# Reshaping a minibinder against Ditylenchus dipsaci thioredoxin

The binder covers a surface of Ditylenchus dipsaci thioredoxin made of three neighbouring parts: the active-site loop with its exposed tryptophan, a helical stretch where glutamates mix with valines, and a following loop that offers both side chains and open backbone.

Target sequence: MVVLEPKDTDEFEKILKNASKSKQMVVVDFFATWCGPCRMMGPKFHKMAEQYAEMIFVKLDVEEHEELVGEYDVKVMPTFVFIKNNDQVEMIEGNNEADLRAALEKHHK

The starting design is a three-helix minibinder of 67 residues: DDEAAFRAFVRRIDRLILRLGRFPSDSLNQVLLNAFLGDFPFSEEAARRIRRDFRIIIRERRRRHRR

Predicted structure:
Amino acid sequence: MVVLEPKDTDEFEKILKNASKSKQMVVVDFFATWCGPCRMMGPKFHKMAEQYAEMIFVKLDVEEHEELVGEYDVKVMPTFVFIKNNDQVEMIEGNNEADLRAALEKHHK
Amino acid sequence: DDEAAFRAFVRRIDRLILRLGRFPSDSLNQVLLNAFLGDFPFSEEAARRIRRDFRIIIRERRRRHRR
């Protein structure tokens, strides 16, 4: 239910490890506080976390997580990454709510 | 205007360098630049000029940071 905001890569990796053990999808929102489209999508991401309670929702401020920005090759904000079993399975670039919801439904099982 | 907006963005990058205590990665600099260019209605020509100017500024900042 709660959107997680790990403070560093180690905390994020612990989230991924636990999610893998529980066979849960992790959905990541790469954002920056000054990014307009990111602020538009933030409340929607929170609402989606309530709707898809079996998935783990994570927000990563790109200014605090530059290692992960590089690791996932994030080029646009916001970017949403779906991770299952430590593997990236989807990437939604921009404030494309329709594509994000479609990916959530696709992986909702 | 374009110049004022870009100057404010460069100041944000300078503050980020101070906060991190190191030079941001190329990946981070690029995603931040892309967000800046997308948040303001720059012409294609202005966007090309800004990308060029940003490369110059980053090179200068990187040189100073290593010292």
């Amino acid at each position: 239910m709660v959107v997680l905001e790990p403070k560093d890569t180690d905390e994020f990796e612990k989230i991924l490890k636990n999610a893998s053990k529980s066979k849960q999808m992790v959905v990541v929102d790469f954002f920056a506080t000054w990014c307009g489209p990111c602020r538009m999508m933030g409340p929607k991401f929170h609402k989606m976390a309530e709707q898809y309670a079996e998935m783990i929702f994570v927000k990563l401020d790109v200014e605090e997580h530059e290692e992960l920005v590089g690791e996932y090759d994030v080029k646009v904000m916001p970017t949403f990454v779906f991770i299952k079993n430590n593997d990236q399975v989807e990437m939604i670039e921009g404030n494309n709510e329709a594509d994000l919801r479609a990916a959530l439904e696709k992986h909702h099982k | 205007d374009d110049e004022a907006a870009f100057r404010a963005f460069v100041r944000r990058i300078d503050r980020l360098i101070l906060r991190l205590g190191r030079f941001p990665s190329d990946s981070l600099n690029q995603v931040l630049l892309n967000a800046f260019l997308g948040d303001f209605p720059f012409s294609e020509e202005a966007a090309r000029r800004i990308r060029r100017d940003f490369r110059i500024i980053i090179r200068e900042r990187r040189r100073r940071h290593r010292r």

Every complex described here is a computed model, and every binding outcome is a prediction drawn from those models, not a measurement.

At the start, binder helix 1 rests R12 on target W34 and L16 on target E63, while its R19 forms salt bridges with target E63 and E64. In the next binder loop, R22 pairs with target E66. Helix 2 sets L28 against target V62 and E66, V31 against target V74, K75 and V76, and both L32 and A35 against target W34. Binder N34 hydrogen-bonds to the backbone of target K75.

Each candidate makes one or more changes to the incumbent, the best binder so far, and is compared with it.

## Candidate 1: F36W

F36, on helix 2, only grazes target W34 and is enlarged to tryptophan. The candidate ranks lower, so the starting design stays. No reliable pose emerges, and it is only an inference that the larger ring fits poorly beside the target's own tryptophan.

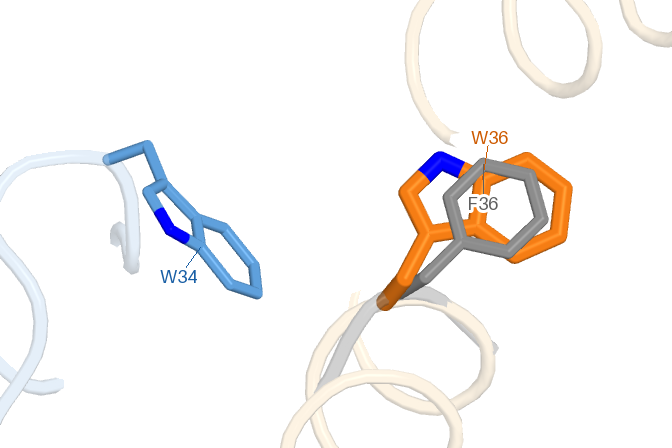
F36W beside target W34, with the old side chain in gray, the new one in orange and the target residue in blue. Dashes in these pictures mark polar contacts in a single prediction; the description keeps to bonds found in a majority of the models.

## Candidate 2: S27V/F36W

The same tryptophan now comes with a valine at S27, which sits early in helix 2 and brushes target V69 and G70. Predicted affinity is again lower than for the starting design, and the pose is uncertain. The valine does not rescue F36W, though its own effect cannot be separated out.

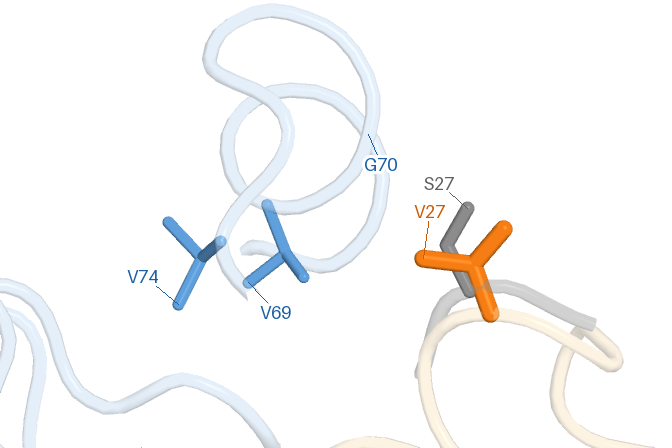
S27V with target V69, G70 and V74.

## Candidate 3: L20I/F36R

L20 on helix 1, in faint contact with target E63 and E66, becomes isoleucine, while F36, beside target W34, becomes arginine. This pair is predicted to bind far worse and is dropped. With no trustworthy placement of the binder, either change could be responsible, although every replacement of F36 so far belongs to a losing candidate.

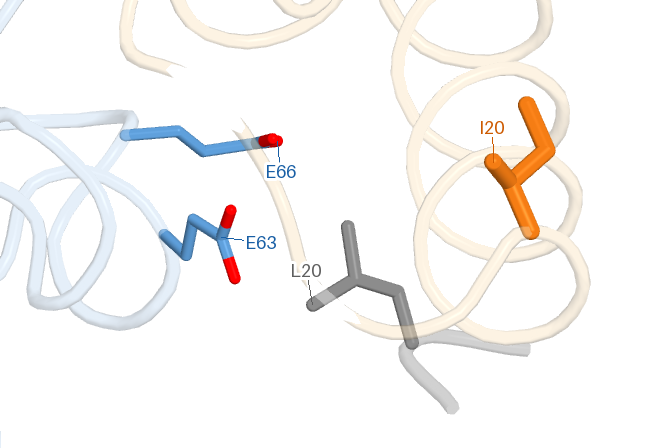
L20I near target E63 and E66, with the variant laid onto the earlier design's pose.

## Candidate 4: S27H

S27, with its light touch on target V69 and G70, is changed alone to histidine. The predicted effect is positive, and S27H is carried forward.

H27 lies against target V69 and D73 and hydrogen-bonds to the backbone of target V74. Nearby, binder S25 gains a hydrogen bond to target E66, and binder V31 trades target V74 and V76 for M77. Histidine probably suits this spot because its ring spans a gap that serine cannot, while still offering a polar atom to the exposed backbone.

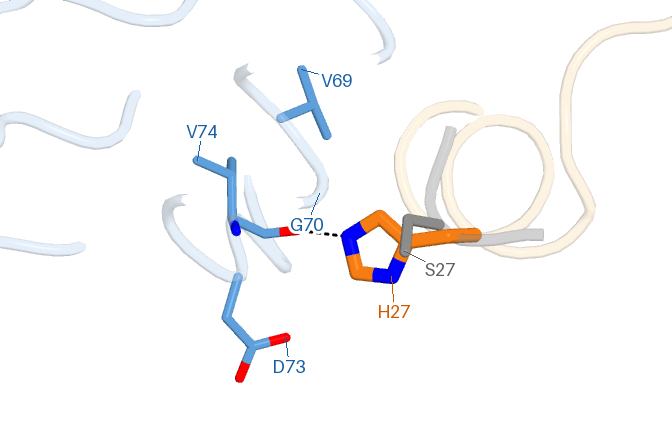
S27H among target V69, G70, D73 and V74.

## Candidate 5: H27F/V31D

Phenylalanine replaces H27, which engages target V69, D73 and V74, and aspartate replaces V31, which leans on target K75 and M77. The candidate ranks far lower and leaves the incumbent in place. There is no dependable pose to inspect, but chemistry suggests two costs: phenylalanine cannot make the backbone hydrogen bond, and aspartate brings a charge into a largely nonpolar contact.

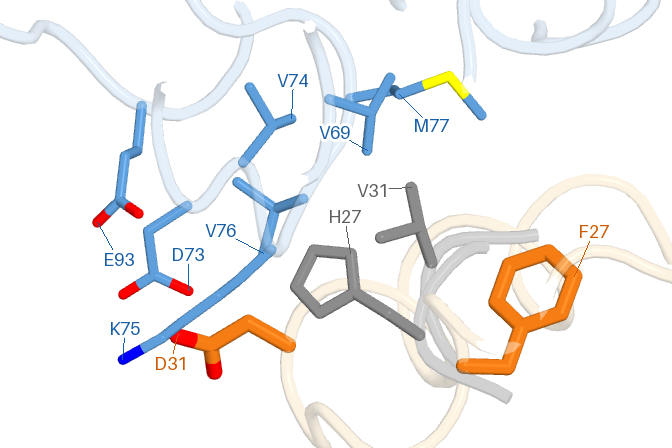
H27F/V31D superimposed on the earlier design's pose, with target V69, D73 to M77 and E93.

## Candidate 6: H27K/R55A/H65F

Here H27, against target V69, D73 and V74, becomes lysine. R55 and H65, on helix 3 without lasting target contacts, become alanine and phenylalanine. Predicted affinity is essentially unchanged, and the incumbent is kept.

K27 lies along target D73 and forms a salt bridge with it, binder V31 regains target V74, and the helix 3 positions stay out of contact. The salt bridge may compensate for the histidine's lost interactions, though the other changes could mask a difference.

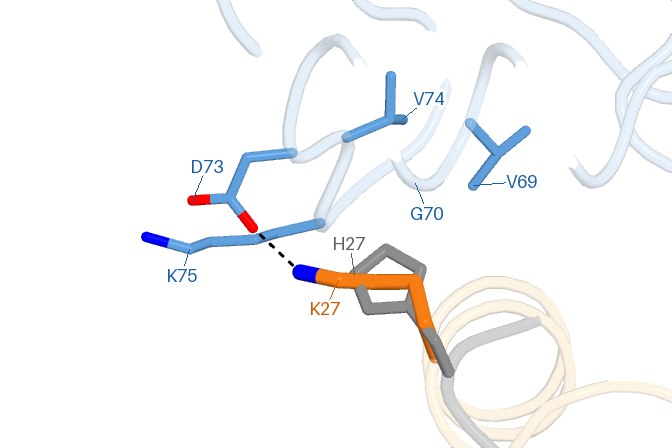
H27K with target V69, G70, D73, V74 and K75.

## Candidate 7: R12N/R19Y/R22I

Three binder arginines change together: R12, which rests on target W34, R19, which bridges target E63 and E64, and R22, which pairs with target E66. The predicted effect is strongly negative, so all three arginines stay. The model finds no convincing pose. Removing so much positive charge opposite an acidic helix is the likely cause, but no single change can be blamed.

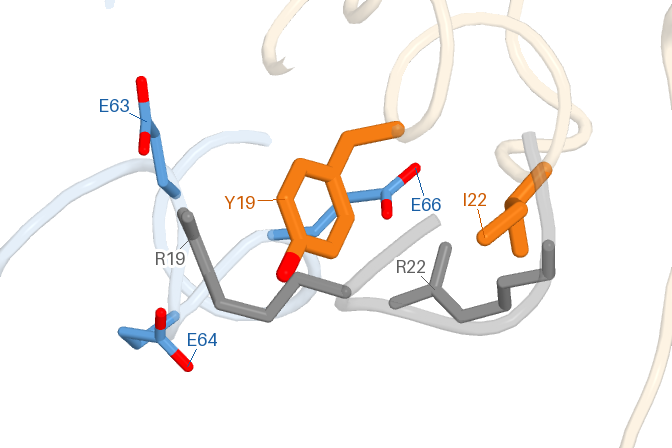
R19Y and R22I overlaid on the earlier design's pose, facing target E63, E64 and E66.

## Candidate 8: D39N

D39, late in helix 2, hydrogen-bonds to the backbone of target G36 in the incumbent and is swapped for its amide. This candidate ranks higher and takes over.

N39 bonds to the backbone of both target W34 and G36. Aspartate normally only accepts hydrogen bonds, whereas asparagine has nearly the same shape and can also donate them, which plausibly matches this loop better. Losing the charge may also make the side chain easier to bury.

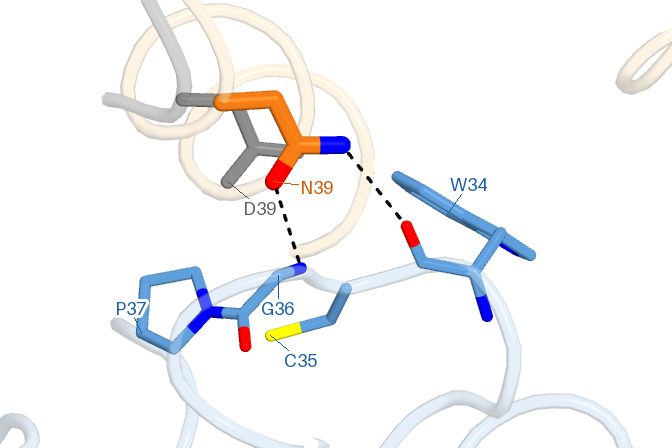
D39N beside target W34, C35, G36 and P37.

## Candidate 9: N39L

Leucine replaces N39, the partner of the target backbone at W34 and G36. The design is predicted to bind worse, and asparagine is retained. L39 makes nonpolar contact with target W34 and C35, but its side chain cannot hydrogen-bond. Taken with the aspartate comparison, this suggests that asparagine helps through its polar bonds, and that neutrality alone is insufficient.

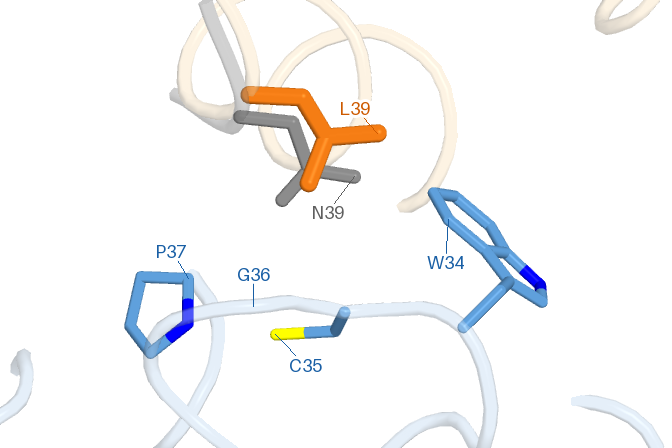
N39L with target W34, C35, G36 and P37.

## Candidate 10: I17V/H65F

I17 on helix 1 is shortened to valine, and H65 on helix 3 becomes phenylalanine; neither has a persistent target contact. Predicted affinity is higher, and both changes are kept. The new side chains also stay clear of the target, so the contacts do not explain the gain, and neither change can be credited alone.

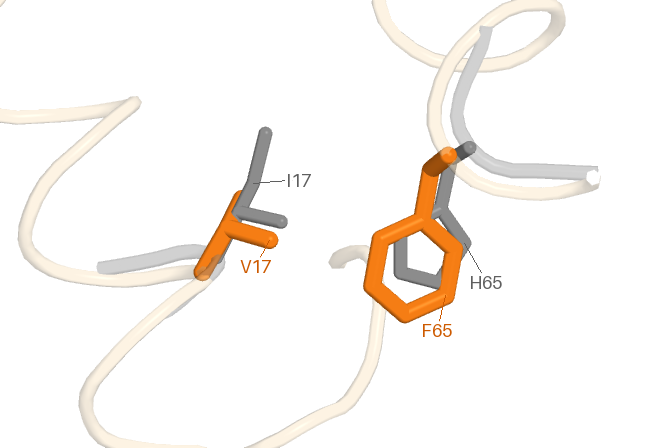
I17V and H65F, with no target residue near enough to draw.

## Candidate 11: H27S/A47V

H27, which meets target V69, D73 and the V74 backbone, returns to serine, while A47, off the interface on helix 3, becomes valine. The pair ranks lower and is discarded. S27 once more only skims target V69 and G70, and V47 makes no stable contact. Since S27H helped on its own, the reversion is the likelier cause.

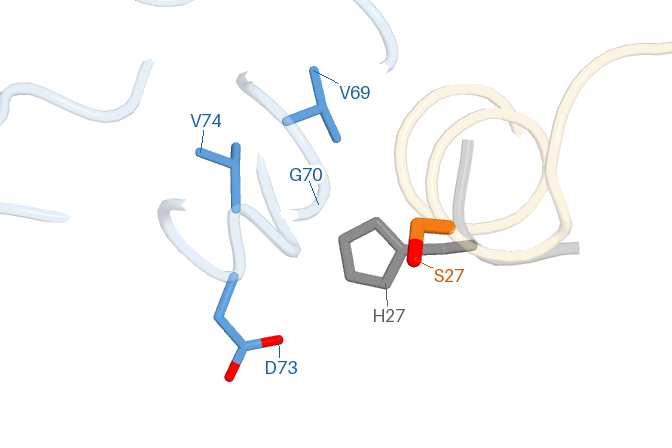
H27S with target V69, G70, D73 and V74.

## Candidate 12: A5L/N29L

Leucines replace A5 on helix 1 and N29 on helix 2, neither of which holds a target contact. The predicted effect is positive, making this the incumbent. Neither leucine engages the target either. They might stabilize the binder's helices, since leucine favors a helix more than asparagine does, but the interface offers no explanation.

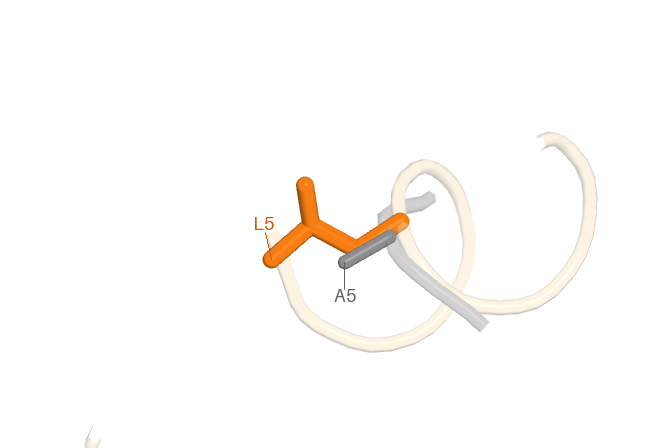
A5L, with no target residue within drawing range.

## Candidate 13: L20K/R22K/N34R

L20, now just brushing target E63, becomes lysine, as does R22, the partner of target E66. Binder N34, bonded to the backbone of target K75, becomes arginine. The candidate is predicted to bind better, and all three changes go forward.

K20 forms a new salt bridge with target E64, and K22 preserves the one with target E66. R34 keeps the backbone bond and also lies against target V76. Both the extra charge pair and the extra packing are reasonable sources of the gain, but they arrive together.

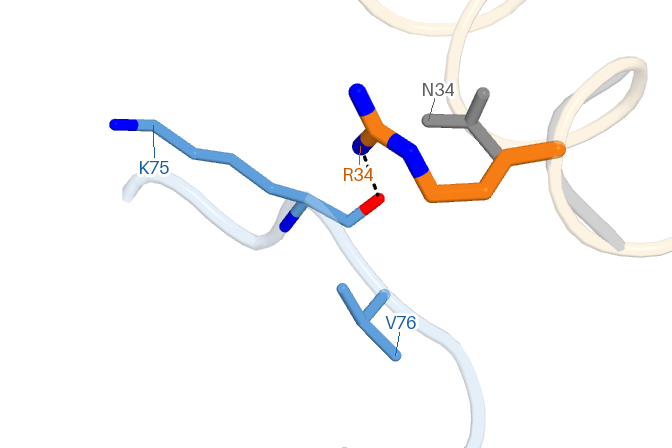
N34R beside target K75 and V76.

## Candidate 14: L32Y/R34Q

On helix 2, L32 sits against target W34 and becomes tyrosine, while R34, engaging target K75 and V76, becomes glutamine. Predicted affinity is far lower, and the incumbent stands.

Y32 touches target W34, V62 and E63, and binder R12 picks up a hydrogen bond to target T33 and a salt bridge to target E63. Q34, however, scarcely reaches target K75. Losing that backbone bond may be costly, or the bulky tyrosine may disturb how the helix sits. Added contacts evidently do not guarantee a better prediction.

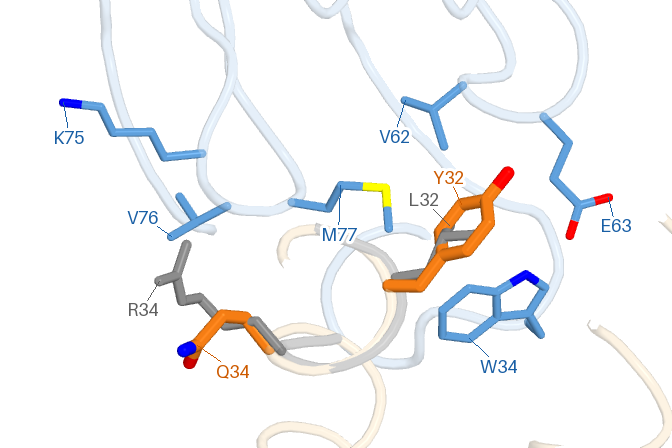
L32Y/R34Q with target W34, V62, E63, K75, V76 and M77.

## Candidate 15: K20H/L28N

K20, paired with target E64, changes to histidine, and L28, nestled against target V62 and E66, changes to asparagine. The candidate ranks far lower and is set aside.

H20 touches target E64 with a hydrogen bond in place of the salt bridge. N28 keeps target E66 but loses V62, and binder H27 loses target V69, although binder R12 gains a salt bridge to target E63. Weaker nonpolar packing and a lost charge pair may both contribute.

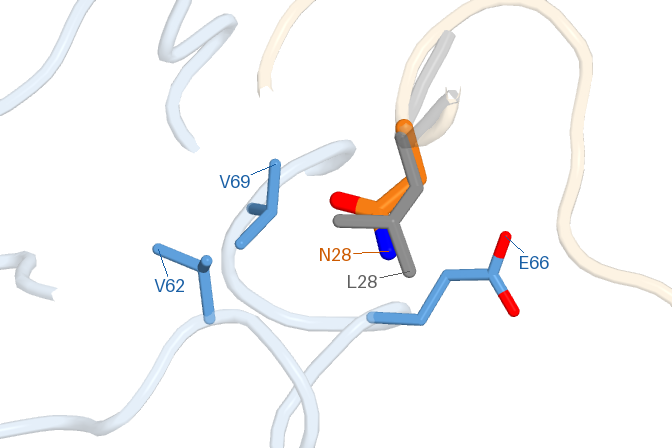
L28N with target V62, E66 and V69.

## Candidate 16: R12E

R12, lying on target W34, has its charge reversed. The predicted effect is large and negative, so arginine remains. E12 still rests on the tryptophan but puts a carboxylate near target E63. Because the packing persists and this is a single change, repulsion is the most likely explanation.

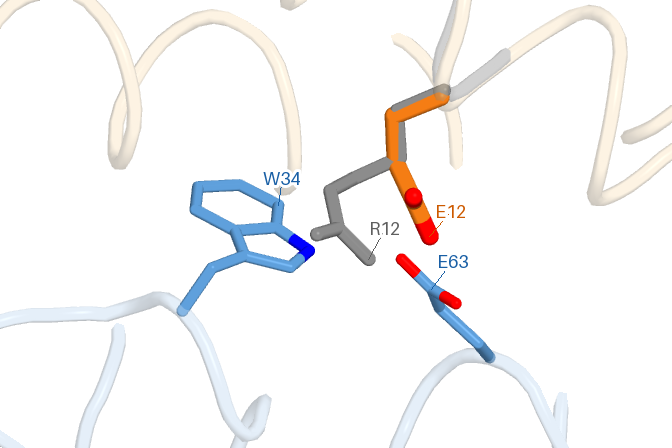
R12E with target W34 and E63.

## The resulting design

The best design overall is candidate 13: DDEALFRAFVRRIDRLVLRKGKFPSDHLLQVLLRAFLGNFPFSEEAARRIRRDFRIIIRERRRRFRR

It carries A5L/I17V/L20K/R22K/S27H/N29L/N34R/D39N/H65F, ranks far higher than the starting design, and has a confidently predicted interface.

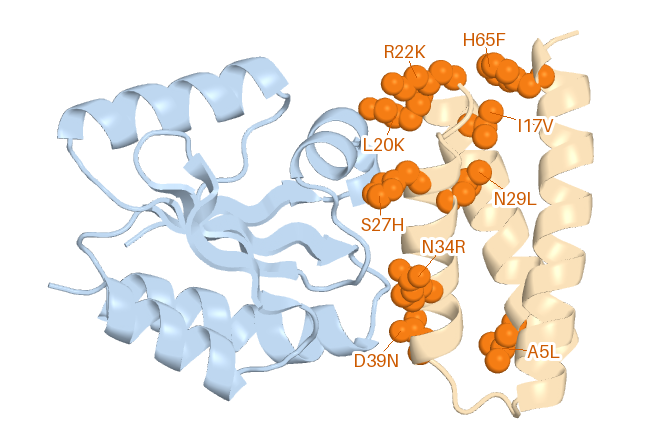
The whole final complex, with the target in pale blue, the binder in pale orange and side chains that differ from the start as orange spheres.

## What this target wants from a binder

Opposite target E63, E64 and E66, the predictions favor long, positive side chains, supplied by binder R19, K20 and K22, with R12 nearby. An acid at binder position 12 is strongly disfavored, as is replacing the three original arginines with neutral residues together.

In the middle of the interface, the favored designs keep nonpolar packing. Binder F9, L32 and A35 join R12 around target W34, L28 covers target V62, and V31 meets target K75 and M77. Candidates with polar residues at 28 or 31, or tyrosine at 32, rank far lower, though each carries a second change. Binder F36 is also best left alone on this evidence.

Along the target's loops, the predictions favor side chains that hydrogen-bond to exposed backbone: binder H27 to target V74, R34 to target K75, and N39 to target W34 and G36. Histidine at 27 and asparagine at 39 have the clearest support, since each raises predicted affinity by itself, and purely nonpolar replacements at these two positions appear only in candidates that rank lower.